Target, the cysteine-rich CPXCG protein from Echinicola: MHYYCFLLSKPCFNHSIHAMLTVEHHFTCPHCLAPISMILDLSVSPQKYIEDCEVCCQPINIYFESEGDNITYFSSNPVEQ

Starting antibody Fv: VH: EVQLVESGGGLIQPGGSLRLSCVVSGFTVGDDQMSWIRQAPGKGLEWVSVISRFGVTNYADSVKGRFTISRDSSQNTLYLQMNSLRAEDTAVYYCARKKRRDEAWGQGTLVTVSS VL: DIQMTQSPSPLSASVGDRVTITCQASQDIYYQLNWYQQKPGKAPKLLIHDASTLQAGVPSRFSGSGSGTDFTFTISSLQPEDIATYYCQQLYSFPRTFGGGTKVEIK

Modelled complex:
């Protein structure tokens, strides 16, 4: 498989993609307002799931979209009350 | 391999105190949400307490003010300090780890509160 | 506190039967519900999270459905090793209340 890097004008090396597509994303918990983070797997887009706040343990609706290694949209909302 | 091992249970008189320990391996006790759940003999499960990764705690009303959840990352151990014990606190006490939507449970330690 | 009401309790069934257990929450908990299996003398085992999602390694005869206040746990074909007590737990708010449990027995 051949990859071409436009910015470098040369072939890119193949990489293992499963570990390289995760990022730590920082945001504000919608429940407790604490600054928190989550590890997002950008290899699957879009993604929608529920995860607990690392500070208050309350469930958060997570939605994001990505292109390659960039997050193009992110939202975090309390599960509806 | 993730393992959780509770200890410190036993027979105690009403009004007494006990500290339960949950020694964990395969992860660091401070990295994940940790909980205590209890089960009176022949009865159902009752949630007791939680501690978040950042040390924020919550308790069932039946134990609030008497029990304290804590942890010590240097000893990789979760604790439940139980004060002013009552007969209704008699139960098998389980510790549990929650990581995302996965859970791991210990096998429990029996606390018997009896005159 | 959110009350979780399980039924039936107890339940007797034959090997191969379809077994259905229900859990009703006293208020809307959306999808924030776990199902557990507990065999005698053992710690509970999480089978289903978020009302309907099976944990890894859980046999496909187990399933869950529902949202809001009414939830259903189903064993499509009861096996002898499924003799256990089953609990629901809501994870919407503190305290994280459990249902009263349903003991499943073989006739």
């Amino acid at each position: 498989m051949h990859y071409y890097c436009f910015l470098l004008s040369k072939p890119c090396f193949n990489h293992s993609i499963h570990a390289m597509l995760t990022v730590e994303h920082h945001f504000t918990c919608p429940h407790c307002l604490a600054p928190i983070s989550m590890i997002l797997d950008l290899s699957v887009s879009p993604q929608k799931y529920i995860e607990d706040c690392e500070v208050c343990c309350q469930p958060i609706n997570i939605y994001f979209e990505s292109e390659g290694d960039n997050i193009t949209y992110f939202s975090s909302n309390p599960v509806e009350q | 391999e993730v393992q959780l091992v509770e200890s410190g249970g036993g027979l105690i008189q009403p009004g007494g105190s006990l500290r339960l320990s949950c020694v964990v391996s395969g992860f660091t006790v401070g990295d994940d949400q940790m909980s205590w759940i209890r089960q009176a003999p022949g009865k159902g499960l009752e949630w007791v307490s939680v501690i978040s990764r950042f040390g924020v705690t919550n308790y069932a009303d039946s134990v609030k003010g008497r029990f304290t959840i804590s942890r010590d990352s240097s000893q990789n151990t979760l604790y439940l300090q139980m004060n002013s014990l009552r007969a209704e606190d008699t139960a098998v006490y389980y510790c549990a780890r929650k990581k995302r939507r996965d859970e791991a449970w210990g096998q429990g330690t029996l606390v018997t509160v009896s005159s | 506190d959110i009350q979780m009401t399980q039924s039936p309790s107890p339940l007797s069934a034959s090997v191969g039967d379809r077994v259905t257990i229900t859990c009703q929450a006293s208020q809307d908990i959306y999808y924030q519900l776990n199902w557990y299996q507990q065999k005698p003398g053992k710690a509970p085992k999480l089978l289903i999270h978020d009302a309907s999602t099976l944990q890894a390694g859980v046999p496909s005869r187990f399933s869950g459905s529902g949202s809001g206040t009414d939830f259903t746990f189903t064993i499509s074909s009861l096996q002898p090793e499924d003799i256990a007590t089953y609990y629901c737990q809501q994870l919407y708010s503190f305290p994280r209340t459990f249902g009263g449990g349903t003991k499943v027995e073989i006739k």

The site comprised target strand residues Ser37, Met38, Tyr49 to Asp52 and Cys57 to Pro59, with loop residues Glu54 to Cys56, Val79 and Glu80. It mixed acidic side chains with small hydrophobic patches. Binder residues are marked HC (heavy chain) or LC (light chain) and numbered sequentially along each chain. All structures and binding outcomes here were predicted from models, and none was measured.

## Variant 1

HC p.Val56Ile + LC p.Leu91Ile was classed as affinity-reducing in the prediction. In the parent, initially the starting design, HC Val56 in CDR-H2 rested on target Val55, and LC Leu91 in CDR-L3 grazed target Pro59. The variant could not be placed reliably, and these contacts did not explain why such conservative mutations fared worse.

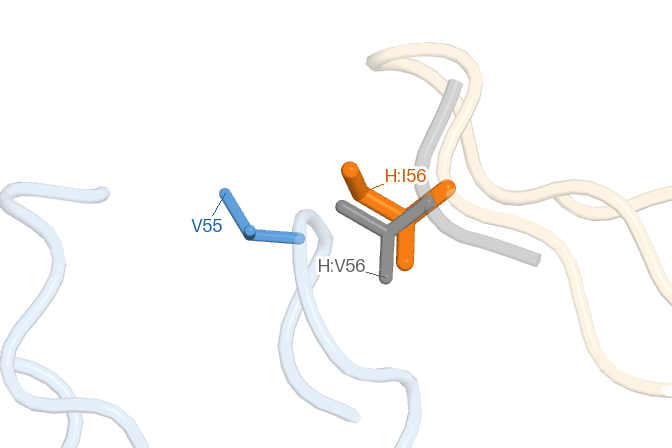
HC p.Val56Ile beside target Val55, with the old side chain gray, the new one orange and target residues blue. The close-ups each come from a single predicted structure, whose polar contacts are dashed; the text follows the consensus of the predictions, so the two can differ.

## Variant 2

HC p.Phe54Ala + HC p.Val56Ile + LC p.Phe94Leu was predicted to bind more tightly and became the parent. In CDR-H2, HC Phe54 had covered target Glu54 and Val55; alanine kept only Glu54 but formed a backbone-to-backbone hydrogen bond with it. HC Ile56 still met target Val55, and LC Leu94 in CDR-L3 still met target Cys57.

Elsewhere, LC Arg96 gained a salt bridge to target Asp52 and LC Tyr92 a hydrogen bond to target Glu80, while HC Ser52 left target Val55 and LC Tyr30 stopped packing against target Gln81. Trimming the rings may have let the loops reseat, though no single mutation could be credited.

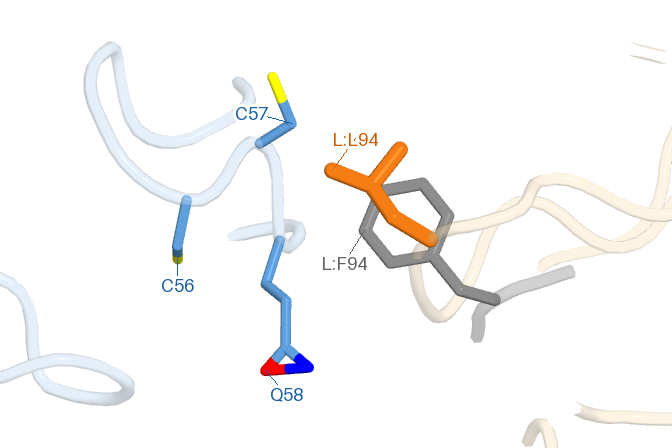
LC p.Phe94Leu with target Cys56, Cys57 and Gln58.

## Variant 3

With HC p.Arg100Ser + LC p.Leu91Asp, binding would probably be badly compromised. HC Arg100 in CDR-H3 had lain against target Tyr49 and Glu51, forming a salt bridge with the latter. No dependable pose emerged. Serine lacks that reach and charge, and the aspartate put an acid where LC Leu91 had skimmed nonpolar target Pro59.

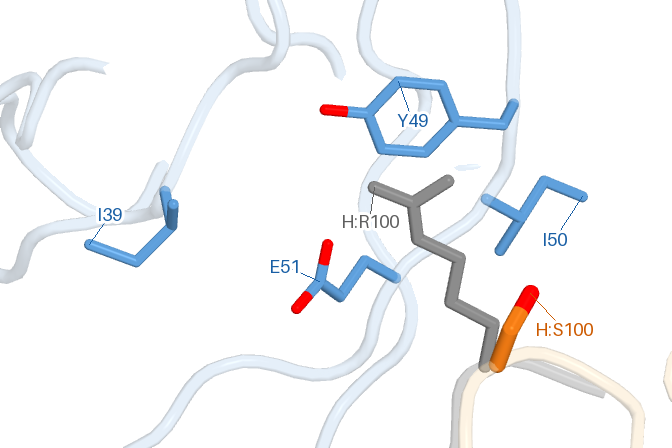
HC p.Arg100Ser laid onto the parent's pose, with target Tyr49, Ile50 and Glu51.

## Variant 4

HC p.Arg53Gly + HC p.Arg100Thr was classed as strongly affinity-reducing, with no trustworthy model of the complex. HC Arg53 in CDR-H2 had hydrogen-bonded to the target Ser37 backbone and leaned on target Glu54. Removing it along with the partner of target Glu51 presumably left too little positive charge facing this acidic stretch.

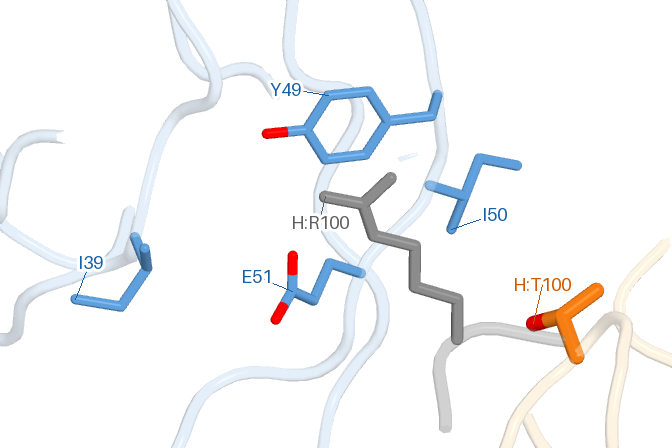
HC p.Arg100Thr superposed on the parent's pose, with target Tyr49, Ile50 and Glu51.

## Variant 5

HC p.Gln33Leu + HC p.Arg100Tyr + LC p.Leu94Phe was predicted to bind far more loosely, and its placement was uncertain. HC Gln33 in CDR-H1 had hydrogen-bonded to target Asp52 and touched Cys57. Leucine cannot make that bond, nor can tyrosine form a salt bridge with target Glu51. The return of LC Phe94, originally against target Cys57, could not be judged separately.

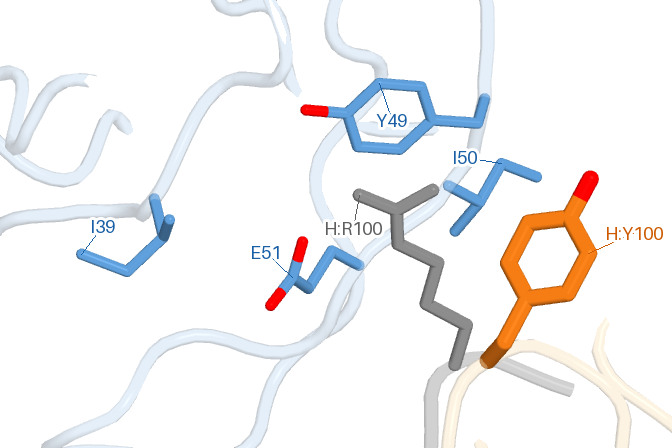
HC p.Arg100Tyr overlaid on the parent's pose, with target Tyr49, Ile50 and Glu51.

## Variant 6

HC p.Ser52Asp + LC p.Tyr92Glu would be expected to impair binding severely. HC Ser52 in CDR-H2 had sat against target Glu54 and hydrogen-bonded to its backbone, while LC Tyr92 had packed against target Val79 and Glu80, bonding to the latter. No convincing pose was found. Each mutation put an acid where a target glutamate had been close, making repulsion a plausible cause.

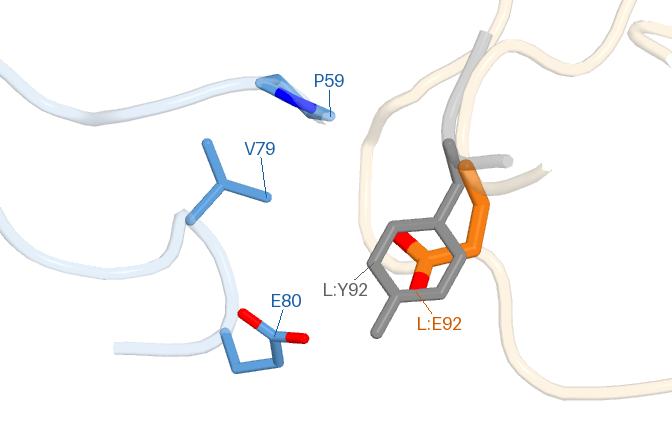
LC p.Tyr92Glu laid onto the parent's pose, with target Pro59, Val79 and Glu80.

## Variant 7

HC p.Glu103Ala + LC p.Tyr31Arg was affinity-enhancing in the prediction and was carried forward. Neither position, in CDR-H3 and CDR-L1 respectively, touched the target consistently before or after, so direct contacts did not explain the gain. Both mutations made the binder more positive, which may have suited the acidic site at longer range.

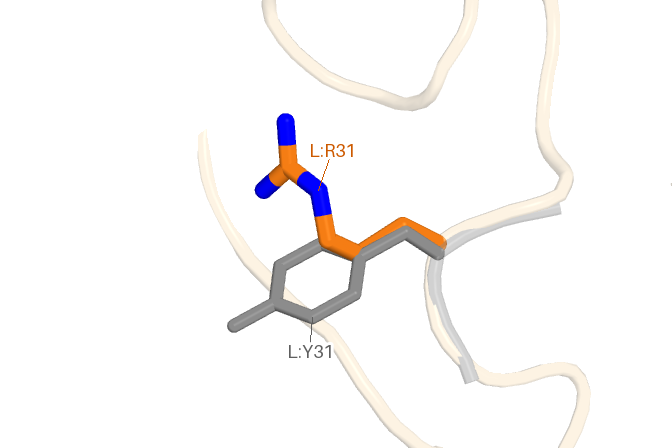
LC p.Tyr31Arg, with no target residue near enough to draw.

## Variant 8

HC p.Lys98Arg + LC p.Tyr30Glu was predicted to bind much more weakly and gave no reliable pose. HC Lys98 in CDR-H3 had formed a salt bridge with target Asp52; arginine kept the charge in a bulkier shape. LC Tyr30 in CDR-L1 had rested on target Glu80, which might repel a glutamate. Either mutation could have been responsible.

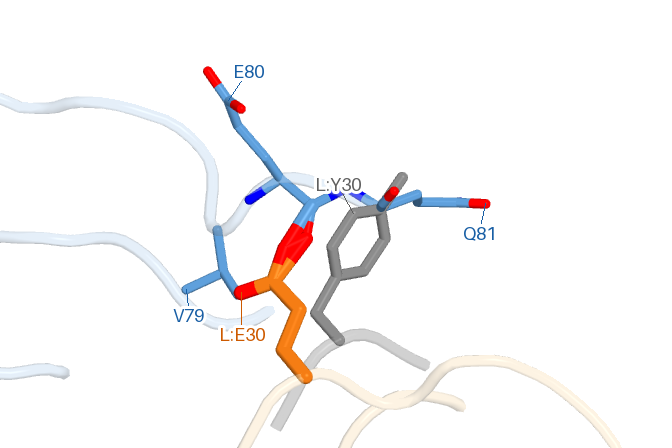
LC p.Tyr30Glu with target Val79, Glu80 and Gln81.

## Variant 9

With HC p.Arg101Met + LC p.Tyr92Phe, binding would probably suffer. HC Arg101 in CDR-H3 had packed against target Ile50 and paired with Asp52, whereas methionine made no lasting contact. LC Phe92 kept target Val79 but lost tyrosine's packing and hydrogen bond with Glu80, along with a backbone bond to Gln58. A salt bridge gained between HC Arg53 and target Glu54 apparently did not compensate.

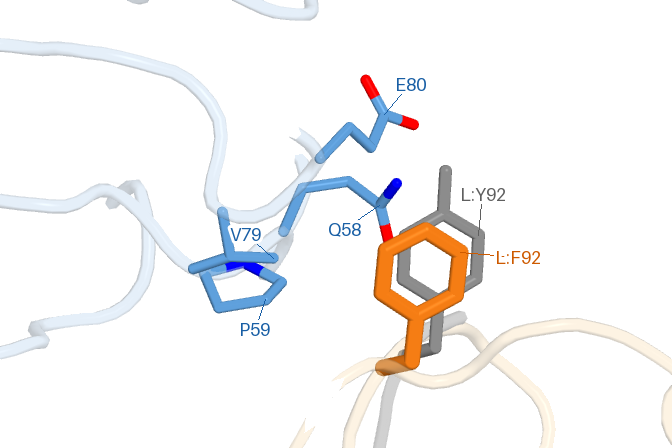
LC p.Tyr92Phe with target Gln58, Pro59, Val79 and Glu80.

## Variant 10

HC p.Ile56Arg + LC p.Gln32Glu came out as affinity-reducing in the model. HC Arg56 packed against target Val55 as isoleucine had, finding no acidic partner. LC Gln32 in CDR-L1 had touched target Pro59 and Val79, but glutamate kept only Pro59, which LC Tyr92 now also reached. Charged groups probably suited these hydrophobic patches poorly.

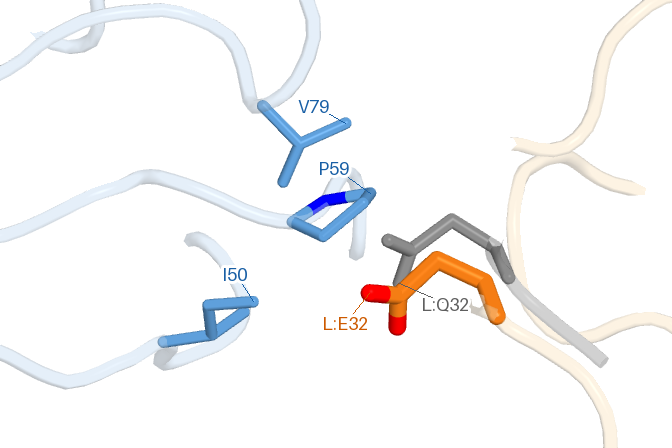
LC p.Gln32Glu with target Ile50, Pro59 and Val79.

## Variant 11

HC p.Gln33Met + HC p.Arg53Phe was predicted to bind far less tightly, and its pose remained unresolved. In this parent, HC Arg53 had lain along target Glu51 and Glu54, with a salt bridge to Glu51 and a hydrogen bond to the Asp52 backbone. HC Gln33 had also bonded to target Asp52. The hydrophobic replacements likely left these polar groups without good partners.

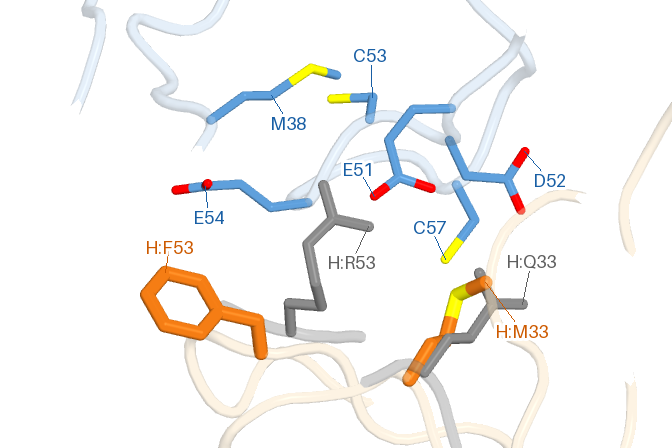
HC p.Arg53Phe + HC p.Gln33Met laid onto the parent's pose, with target Glu51, Asp52, Glu54 and Cys57.

## Variant 12

HC p.Asn58Ser + LC p.Leu91Ile would be expected to improve binding, and it became the parent. HC position 58 in CDR-H2 had no stable target contact with either residue, and LC Ile91 only brushed target Pro59, as leucine had. LC Tyr92 gained packing against that proline, perhaps through a small loop adjustment. Both mutations of variant 1 were now present, so their earlier result seemed to depend on the surrounding sequence.

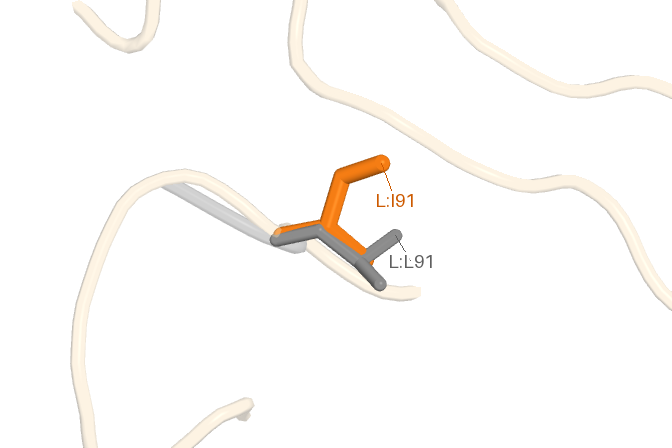
LC p.Leu91Ile, with no target residue close enough to show.

## Variant 13

HC p.Arg53Ile + LC p.Tyr30Phe was classed as affinity-reducing in the prediction. HC Ile53 still touched target Glu54 but lost the salt bridge to Glu51 and the bond to the Asp52 backbone. LC Phe30 stayed on target Glu80, and HC Ala54 picked up target Val55. The contacts pointed to the missing arginine as the likelier cost.

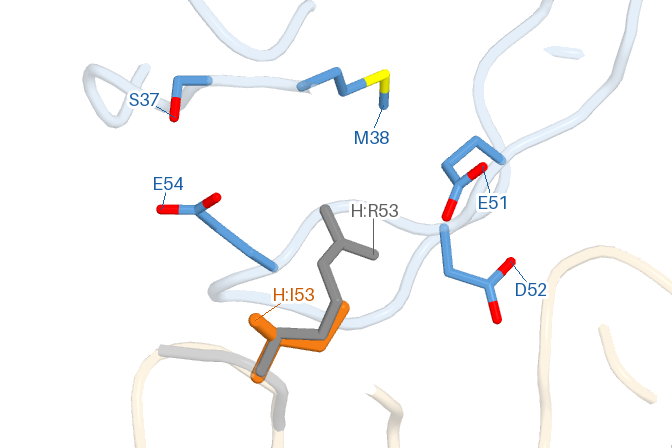
HC p.Arg53Ile with target Ser37, Met38, Glu51, Asp52 and Glu54.

## Variant 14

HC p.Arg100Thr + LC p.Tyr30Phe was predicted to bind much more loosely. HC Thr100 hydrogen-bonded to target Glu51 and the Ile50 backbone, but gave up arginine's salt bridge and its packing against Tyr49 and Glu51. Neighboring HC Arg101 lost target Ile50 and Asp52, and LC Gln32 lost target Val79, although LC Phe30 spread from target Glu80 onto Val79 and Gln81. HC Arg100 may therefore have helped position CDR-H3 as well as supplying charge.

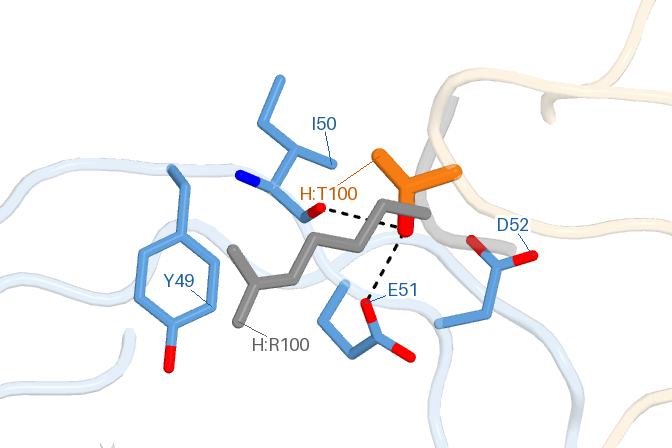
HC p.Arg100Thr with target Tyr49, Ile50, Glu51 and Asp52.

## Variant 15

With LC p.Tyr30His + LC p.Asp50Gln + LC p.Leu94Met, binding would probably be greatly weakened. LC Tyr30 had rested on target Glu80, LC Asp50 in CDR-L2 had grazed target Ile50, and LC Leu94 had met target Cys57. There was no credible pose, and the old contacts offered no clear cause. Removing a binder acid was evidently no guarantee of improvement.

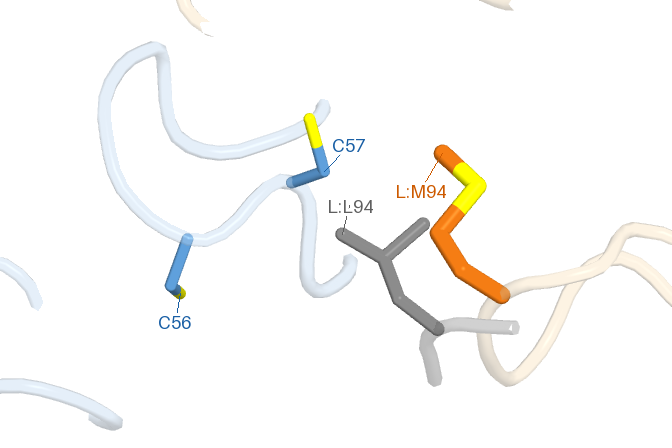
LC p.Leu94Met with target Cys56 and Cys57.

## Variant 16

HC p.Arg53Ile + LC p.Tyr92Phe was computed to be affinity-reducing. HC Ile53 again kept target Glu54 while losing Glu51 and Asp52, and HC Ala54 again reached target Val55. LC Phe92 packed against target Val79 and Glu80, but lost Pro59 and the hydrogen bonds to Gln58 and Glu80. Packing alone seemed a poor substitute for the polar contacts.

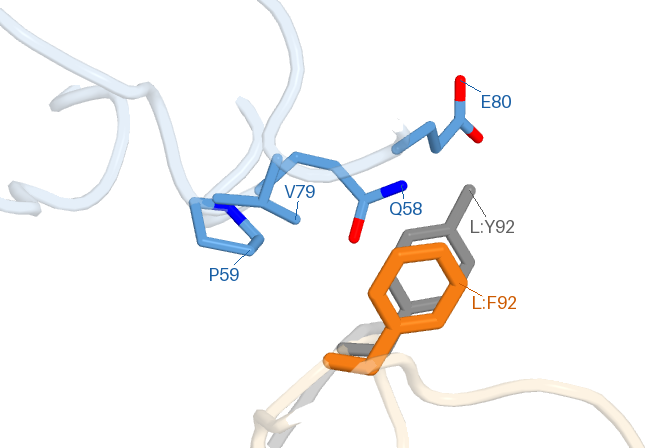
LC p.Tyr92Phe beside target Gln58, Pro59, Val79 and Glu80.

## Variant 17

HC p.Ala54Val + HC p.Arg100Gly + LC p.Gln32Ser was predicted to bind far more weakly and could not be positioned with confidence. Glycine left no side chain for target Tyr49 and Glu51. Valine added bulk where HC Ala54 had bonded to the target Glu54 backbone, and serine shortened the side chain that had reached target Pro59 and Val79. Earlier variants made the loss of HC Arg100 the main suspect.

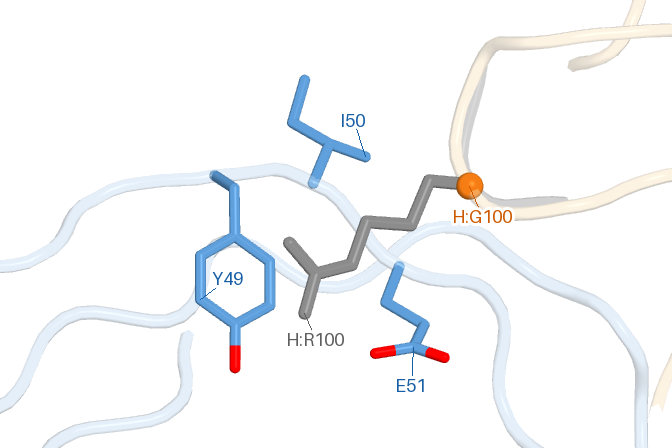
HC p.Arg100Gly overlaid on the parent's pose, with target Tyr49, Ile50 and Glu51.

## Variant 18

HC p.Ser52Phe + LC p.Tyr92Asn would be expected to compromise binding heavily, and it yielded no dependable pose. Phenylalanine could not reproduce the hydrogen bond from the HC Ser52 hydroxyl to the target Glu54 backbone and may have crowded that loop. Asparagine was probably too small to span target Pro59, Val79 and Glu80 as LC Tyr92 had.

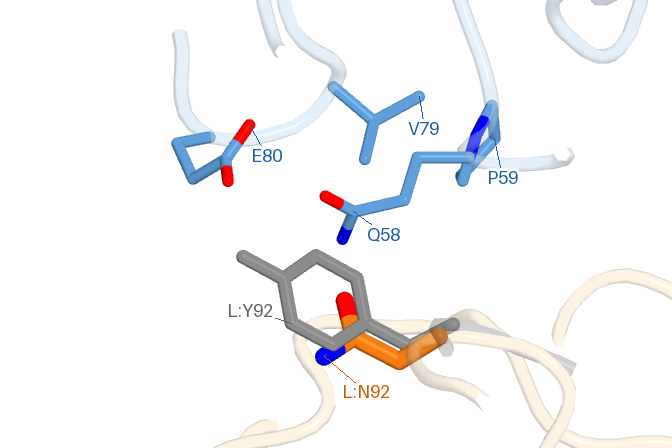
LC p.Tyr92Asn laid onto the parent's pose, with target Gln58, Pro59, Val79 and Glu80.

## The final design and the site's preferences

Variant 12 was the best overall: VH: EVQLVESGGGLIQPGGSLRLSCVVSGFTVGDDQMSWIRQAPGKGLEWVSVISRAGITSYADSVKGRFTISRDSSQNTLYLQMNSLRAEDTAVYYCARKKRRDAAWGQGTLVTVSS VL: DIQMTQSPSPLSASVGDRVTITCQASQDIYRQLNWYQQKPGKAPKLLIHDASTLQAGVPSRFSGSGSGTDFTFTISSLQPEDIATYYCQQIYSLPRTFGGGTKVEIK

It carried HC p.Phe54Ala + p.Val56Ile + p.Asn58Ser + p.Glu103Ala and LC p.Tyr31Arg + p.Leu91Ile + p.Phe94Leu. It was predicted to bind far better than the starting design, with moderate confidence in the modeled interface.

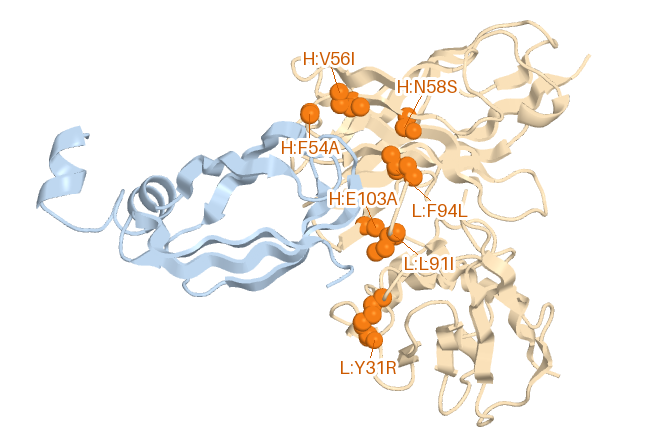
The whole final complex, with the target pale blue, the binder pale orange and side chains that differ from the start as orange spheres.

Because mutations always came in groups, preferences at single positions remained inferences. The predictions chiefly favored long, basic side chains around the target's acidic strand: HC Arg53 and Arg100 for Glu51, and HC Lys98, HC Arg101 and LC Arg96 for Asp52. Every variant that replaced HC Arg100 fared far worse.

Around that core, they favored polar HC Gln33 at target Asp52, and small HC Ser52 and Ala54 against the target Glu54 backbone. Aliphatic HC Ile56 and LC Leu94 suited target Val55 and Cys57. Across target Pro59, Val79 and Glu80, the preference was for neutral LC Gln32 and tyrosines at LC 30 and 92, the latter offering both a ring and a hydroxyl. The predictions disfavored adding acids at the interface, shortening the arginines, and exchanging hydrogen-bonding side chains for purely hydrophobic ones.